Mutating a minibinder against a Bacteroidota RelE/ParE family toxin

The starting design was a 94-residue minibinder that paired one of its strands with a strand of the target, a type II toxin-antitoxin RelE/ParE family toxin from Bacteroidota. All structures and binding effects here are model predictions, not experimental findings.

Target: MELKFTQYAIAHLVETVELTFSGATMKKREEVMDRVLEATRRLLEWPNAGQVETWMEGREHIYRRLVVGNFKVIYRVDGETIYITDIFDARQNPGRMKG

Starting design: GEIILIEDVESFEEAARVVRALRREPSPEEKPVEAVFRSGKSKLVVVLSPPEYDEEVGESVVTLYIFPYEDGEDEEVKAEAERLAERLAERAAQ

Here is the predicted structure of the unmutated complex.
């Protein structure tokens, strides 16, 4: 199994951590990033751990959601690859998920 | 493109920002840029592949190789991550 992030997902993760933790220490930001990344790494062992994302039903592929604190990780499983397509803070901009 | 070594990166957040700032949208003629990231204070060593177009998702993706470590394992895990990064750089040069 391989773990792949779209460039959009990486950029959104970095921007979201910077925005959400703008007043926090660098150590705190690193802790948040590590928790998110560790959660995504565990998908390699349990690819179906996330719930099916219901408002994305009817798309060509089944998307799942993994929740890490206030972050939602949007992903799908395709053969031996897990594609992370978006990561965002659900409280700040609950707009359309990328997928 | 240029190959840039980032030796003093202390976190994934900083490393990802640097990679994004150095990358333009990929073109068919540009050589992938390899970036290796280590955090001496984090429990994870992360290696990011150069961005590559992926037909399955229809956009560029980065493969993340995440190496968790425990106390006393940090040098072993960092060395393993460095070997992977070197292999990724060699393949990108071909």
């Amino acid at each position: 199994m391989e773990l792949k992030f779209t460039q959009y997902a990486i950029a959104h993760l970095v921007e979201t951590v910077e925005l959400t933790f703008s007043g926090a220490t660098m150590k705190k930001r690193e802790e948040v990033m590590d928790r998110v990344l560790e959660a995504t790494r565990r998908l390699l062992e349990w690819p179906n751990a996330g719930q099916v994302e219901t408002w994305m039903e009817g798309r060509e592929h089944i998307y799942r959601r993994l929740v890490v604190g206030n972050f939602k990780v949007i992903y799908r499983v395709d053969g031996e690859t897990i594609y992370i397509t978006d990561i965002f803070d659900a409280r700040q901009n609950p707009g359309r998920m990328k997928g | 493109g240029e190959i840039i070594l980032i030796e003093d990166v202390e976190s994934f957040e900083e490393a990802a920002r640097v990679v994004r700032a150095l990358r333009r949208e990929p073109s068919p003629e540009e050589k992938p840029v390899e970036a290796v990231f280590r955090s001496g204070k984090s429990k994870l060593v992360v290696v990011l592949s150069p961005p590559e177009y992926d037909e399955e998702v229809g956009e560029s993706v980065v493969t993340l190789y995440i190496f968790p470590y425990e106390d006393g394992e940090d040098e072993e895990v960092k060395a393993e991550a460095e070997r992977l990064a070197e292999r990724l750089a060699e393949r990108a040069a071909q």

Binder S60, V62 and L64 made backbone hydrogen bonds to target Q7, F5 and L3. The binder's first helix lay against the target's helices, with F12 on target M33 and L37, while binder D54, E56 and V57 gathered around target Y83. Each candidate carried mutations in the binder and was compared with the parent sequence, meaning the best design up to then.

Let's talk about E13K, in the first helix. It was predicted to hurt binding. Glutamate had rested on target M33, close to the like charge of target E18. Lysine removed that repulsion but held no steady contact, so the lost packing may have mattered more.

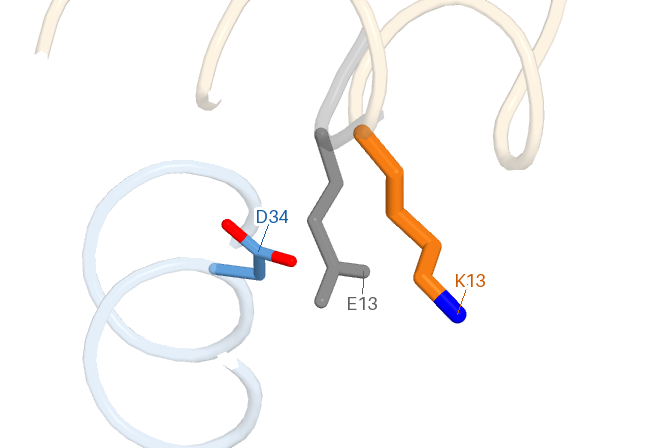
E13K near target D34, with the old binder laid onto the new pose, the old side chain gray, the new one orange and target residues blue. Dashes in these pictures mark polar contacts in a single prediction; only those that persist from model to model count as bonds in the text.

With F12I, L64F and P68D, the binder was expected to bind less strongly. I12 left target M33 and L37 and only grazed target E30 and D34. On the pairing strand, F64 added packing on target L3 and D68 formed a salt bridge with target R41. Losing the aromatic ring at 12 was a plausible cause, though not an isolated one.

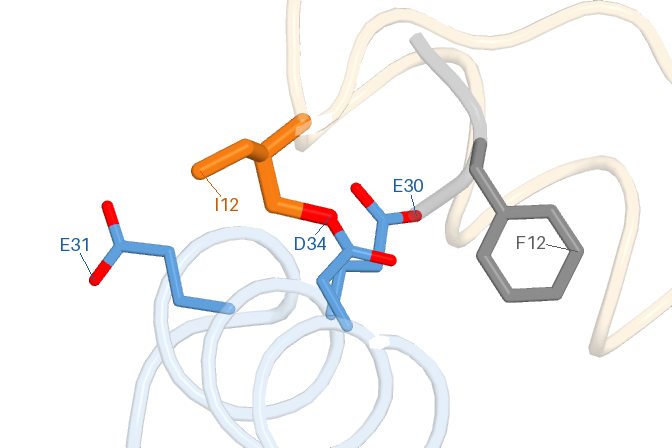
F12I with target E30, E31 and D34, the old binder laid onto the new pose.

The R20E variant was a better predicted binder and became the parent sequence. This helix position lay on target A11 both before and after, so its own contacts did not explain the gain. Elsewhere, binder F12 picked up target F5 and L13, and binder F37 reached target L37, suggesting a snugger hydrophobic fit.

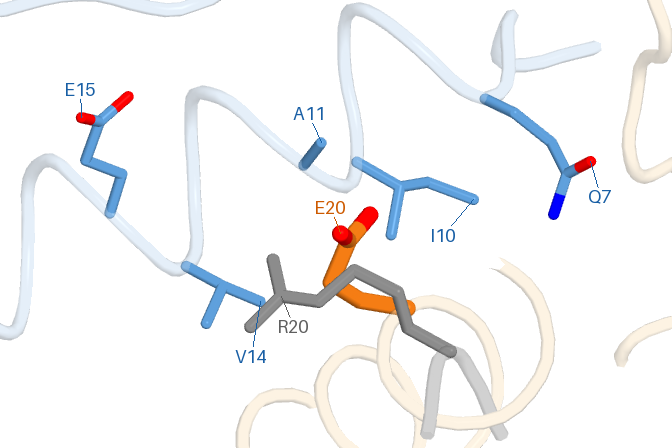
R20E with target Q7, I10, A11, V14 and E15.

Predicted affinity following F12S, S39V and T63A decreased sharply, and the complex could not be modelled with confidence. The mutations removed the ring lying on target F5, L13 and L37, a hydroxyl bonded to target D34, and part of a side chain resting on target K4. Any of these could have contributed.

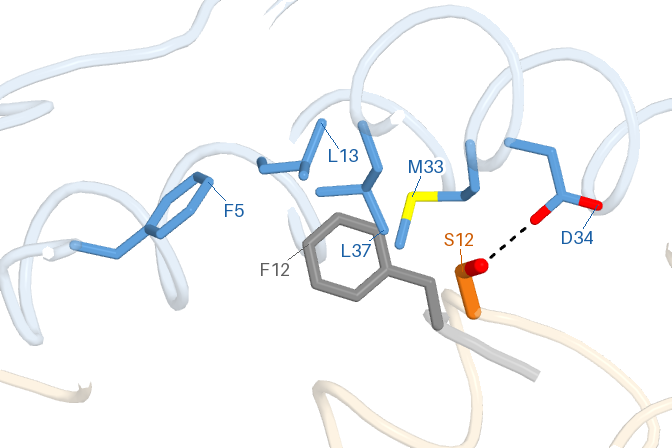
F12S with target F5, L13, M33, D34 and L37.

Next came V36T, S39V and P68R, which badly hurt predicted binding. No reliable pose emerged. Of the original residues, only S39, on the second strand, had a steady contact in the parent sequence. Valine could not replace its hydrogen bond to target D34, but the other mutations may have mattered as much.

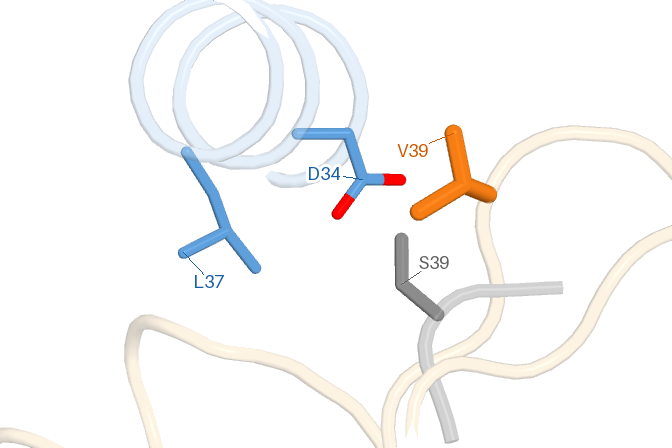
S39V with target D34 and L37.

Given E20W alone, the binder was expected to bind far less strongly. Glutamate had sat against target A11, whereas tryptophan yielded no trustworthy pose. Since arginine had also fitted there, the site probably accepted flexible side chains more readily than a broad, rigid ring.

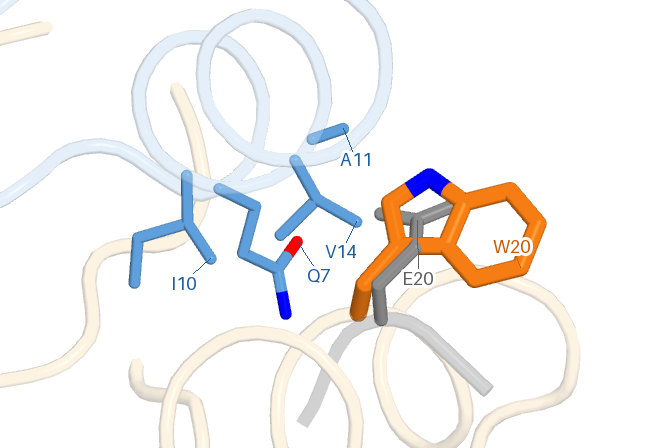
E20W with target Q7, I10, A11 and V14.

The candidate with R17L, F37Y and V61A was a worse predicted binder than the parent sequence. L17 stayed on target V14 but gave up the helix's salt bridge to target E18. Y37 lost hold of target L37, and A61 only brushed target K4 and T6, where valine had packed. All three thinned the interface, so none could be singled out.

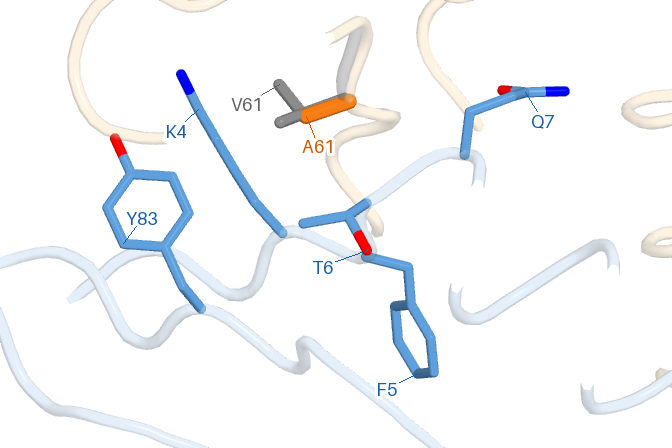
V61A with target K4, F5, T6, Q7 and Y83.

Computed affinity after L44K decreased. Leucine, on the third strand, had lain against target L37 and R41, and lysine traded that for a salt bridge with target E38. The charge pair apparently did not repay the lost nonpolar contact.

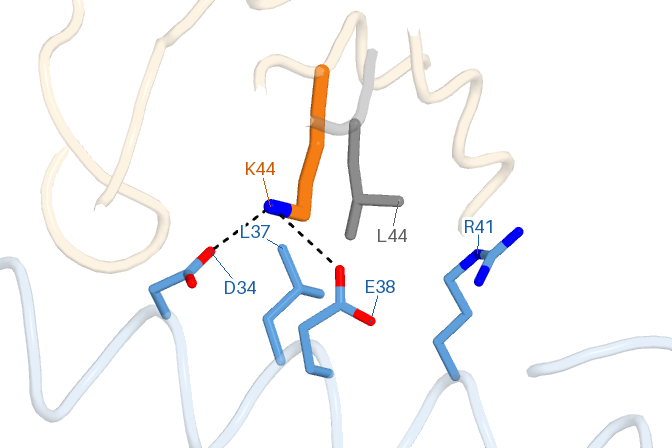
L44K with target D34, L37, E38 and R41.

Consider E13L, E14D and E56S. Together they helped predicted binding, and all three entered the parent sequence. L13 kept the packing on target M33, though glutamate's salt bridge to target R29 went. Position 14 had no steady contact either way. In the loop, E56 had paired with target R76 while crowding the like-charged target D78; serine hydrogen-bonded to both and stayed on target Y83. That relief of repulsion was an appealing explanation, but it was not tested separately.

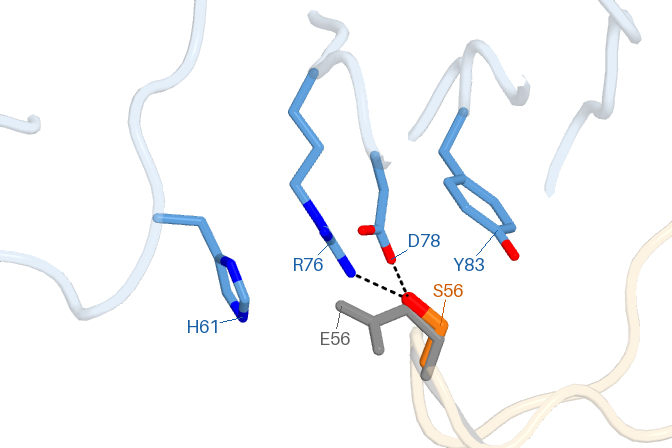
E56S with target H61, R76, D78 and Y83.

Carrying V19S, S56D and T63W, the binder was expected to bind much more weakly. No dependable pose was found. Serine shrank a helix residue that had packed on target Q7 and I10, aspartate presumably put negative charge back beside target D78, and tryptophan added bulk where threonine had met target K4. Their effects could not be separated.

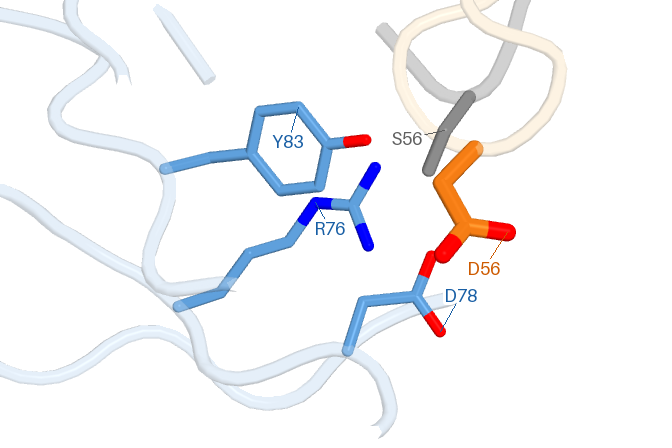
S56D with target R76, D78 and Y83, the variant laid onto the earlier design's pose.

The L44Y variant was a far worse predicted binder. Tyrosine leaned on target R41 and hydrogen-bonded to it, but lost target L37. Lysine had also gained a polar bond and given up that leucine, so the nonpolar contact seemed to be what position 44 supplied.

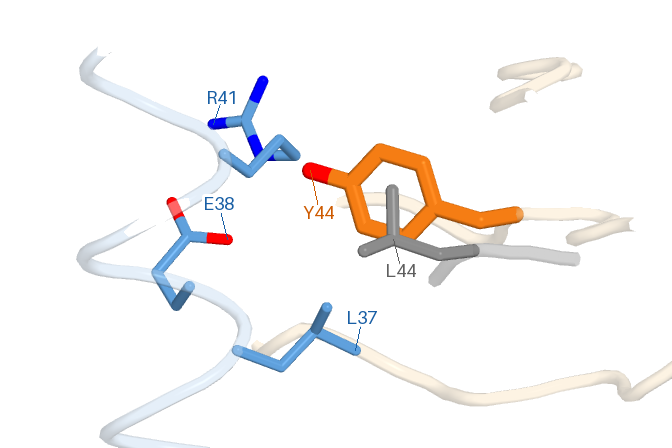
L44Y with target L37, E38 and R41.

Modelled affinity following A21R, T63I and L84A fell. Helix positions 21 and 84 had no steady target contact before or after, and I63 rested on target K4 as threonine had. The contacts left this loss unexplained.

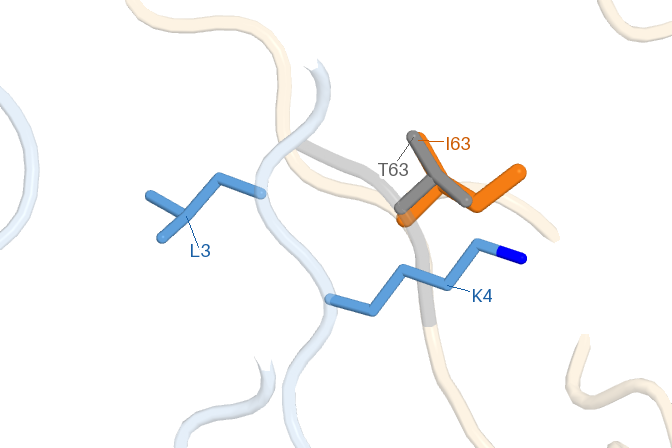
T63I with target L3 and K4.

Then there were K41G, T63I and P68R, which greatly hurt predicted binding. Glycine dropped a faint loop contact with target E31, and I63 again stayed on target K4. R68 formed a salt bridge with target E38 but pressed against the positive target R41. Binder F12 also lost target F5, hinting at disturbance beyond the mutated sites.

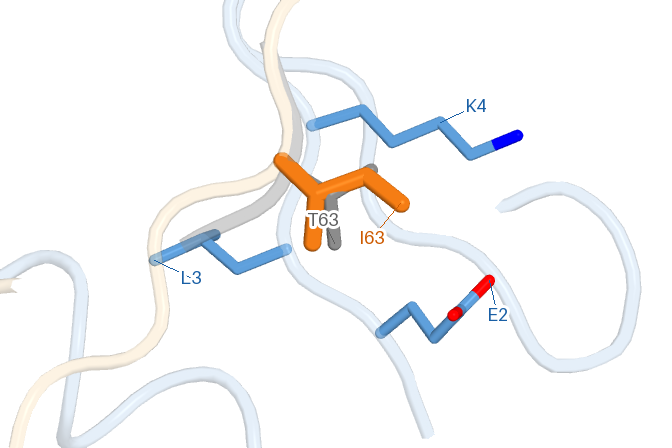
T63I with target E2, L3 and K4.

With L64M alone, the binder was expected to bind far less strongly. The backbone bond to target L3 and the packing on target F5 survived, but the side chain moved from target L3 to target L37, and binder L44 came off target R41. Branched leucine may simply have fitted better than flexible methionine.

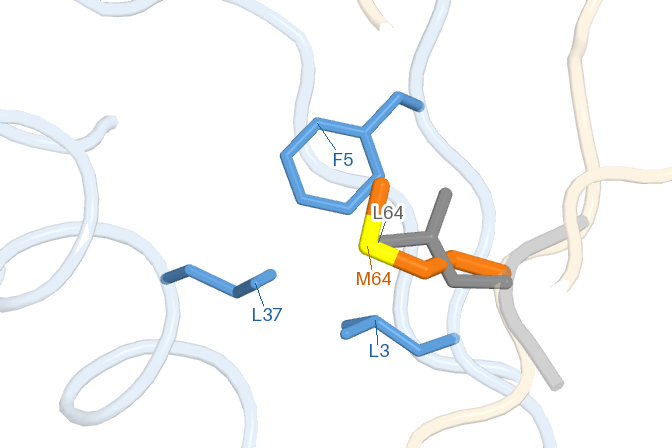
L64M with target L3, F5 and L37.

The P68R variant was a much worse predicted binder than the parent sequence. Proline had no steady contact, while arginine again paired with target E38 and crowded target R41. Binder F12 lost both target F5 and L37. The new salt bridge probably came at the price of repulsion and poorer hydrophobic packing. This mutation alone sufficed for a large loss, and may have contributed to the earlier combinations containing it.

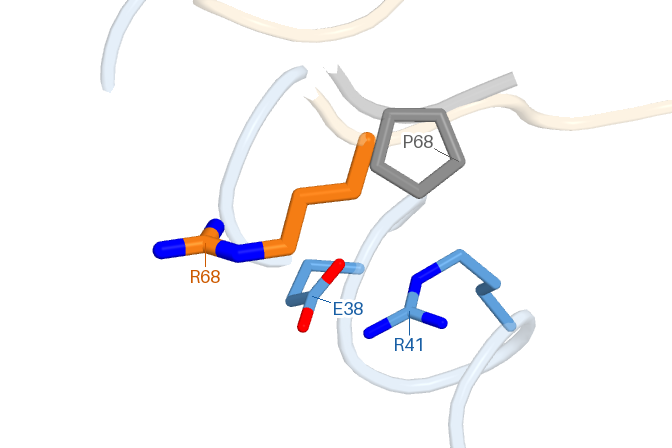
P68R with target E38 and R41, the old binder laid onto the new pose.

Predicted affinity following F12S, R23A and L64M dropped steeply. S12 kept target M33 and hydrogen-bonded to target D34, but no longer reached target F5 or L37. A23 scarcely met target Q7, where arginine had packed, and M64 again lost side-chain contact with target L3. Since L64M had been costly by itself, the share of the other two was unclear.

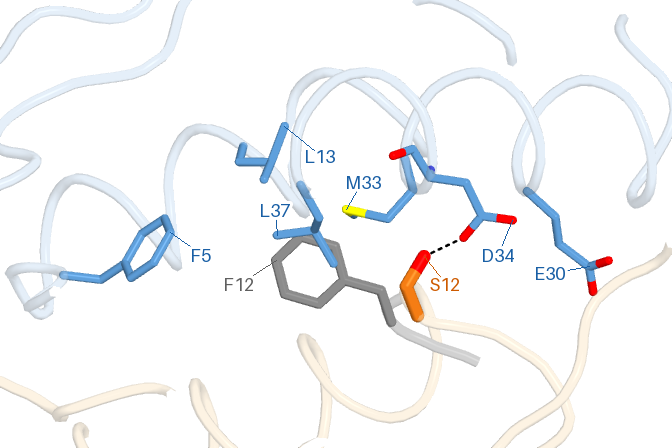
F12S with target F5, L13, E30, M33, D34 and L37.

Now take F12Y. It was predicted to hurt binding severely. Phenylalanine had nestled among target F5, M33 and L37, yet tyrosine held no steady contact at all. The only addition was a hydroxyl, so this nonpolar patch likely offered it neither room nor a bonding partner.

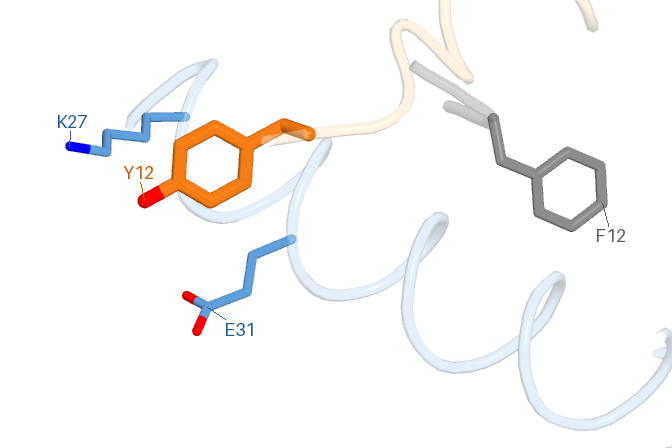
F12Y with target K27 and E31, the old binder laid onto the new pose.

With R23Q, E59I and V61Q, the binder was expected to bind far more weakly, and its placement was uncertain. R23 had rested on target Q7. E59 had formed a salt bridge with target K98 and a hydrogen bond to the backbone of target Y8, neither possible for isoleucine's side chain. Glutamine put a polar group where V61 had packed on target K4, T6 and Y83. No single culprit could be identified.

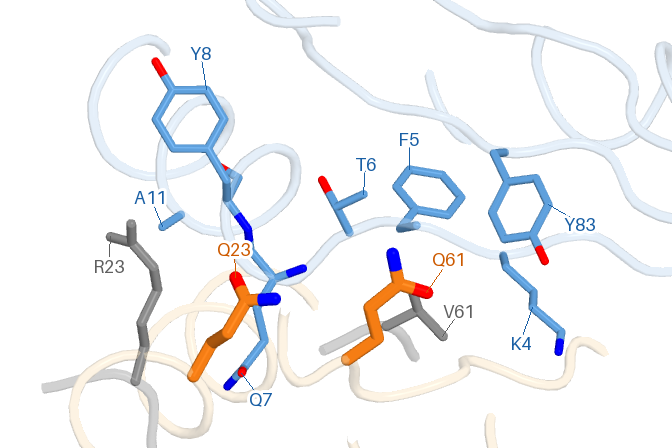
V61Q and R23Q with target K4, T6, Q7 and Y83, the variant laid onto the earlier design's pose.

The candidate with F12Q, L13H and F37L was a far worse predicted binder. Q12 and H13 made no steady contacts, leaving the patch around target M33, and the binder's new L37 slipped off target L37 to graze target D34. The pose shifted and binder R17 lost its salt bridge to target E18, consistent with the helix losing its hydrophobic anchor.

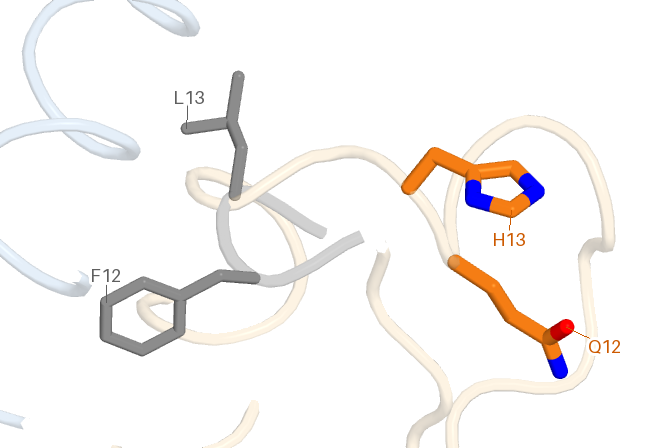
F12Q and L13H, with the old binder laid onto the new pose and no target residue close enough to draw.

The best design overall carried E13L, E14D, R20E and E56S. It was predicted to bind far better than the starting design, with a confidently modelled interface.

Final design: GEIILIEDVESFLDAARVVEALRREPSPEEKPVEAVFRSGKSKLVVVLSPPEYDESVGESVVTLYIFPYEDGEDEEVKAEAERLAERLAERAAQ

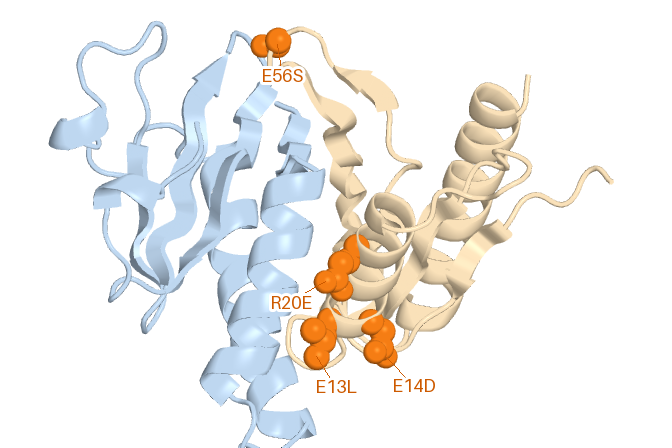
The whole final complex, with the target pale blue, the binder pale orange and side chains that differ from the start as orange spheres.

For this target, the predictions favored a binder strand paired with target L3, F5 and Q7, backed by close nonpolar packing around target L3, F5, M33 and L37. The clearest preferences were phenylalanine at binder position 12, leucine at 44 and 64, and glutamate at 20. Support for binder L13, R17, F37, E59 and V61, and for a small, neutral hydrogen-bonding residue at 56 beside target R76 and D78, came from contacts and combined mutations, so it was less certain.

The predictions disfavored a hydroxyl on the ring at binder position 12, lysine at 13, tryptophan at 20, methionine at 64 and arginine at 68 next to target R41. Above all, they favored keeping the hydrophobic packing over trading it for an extra salt bridge or hydrogen bond.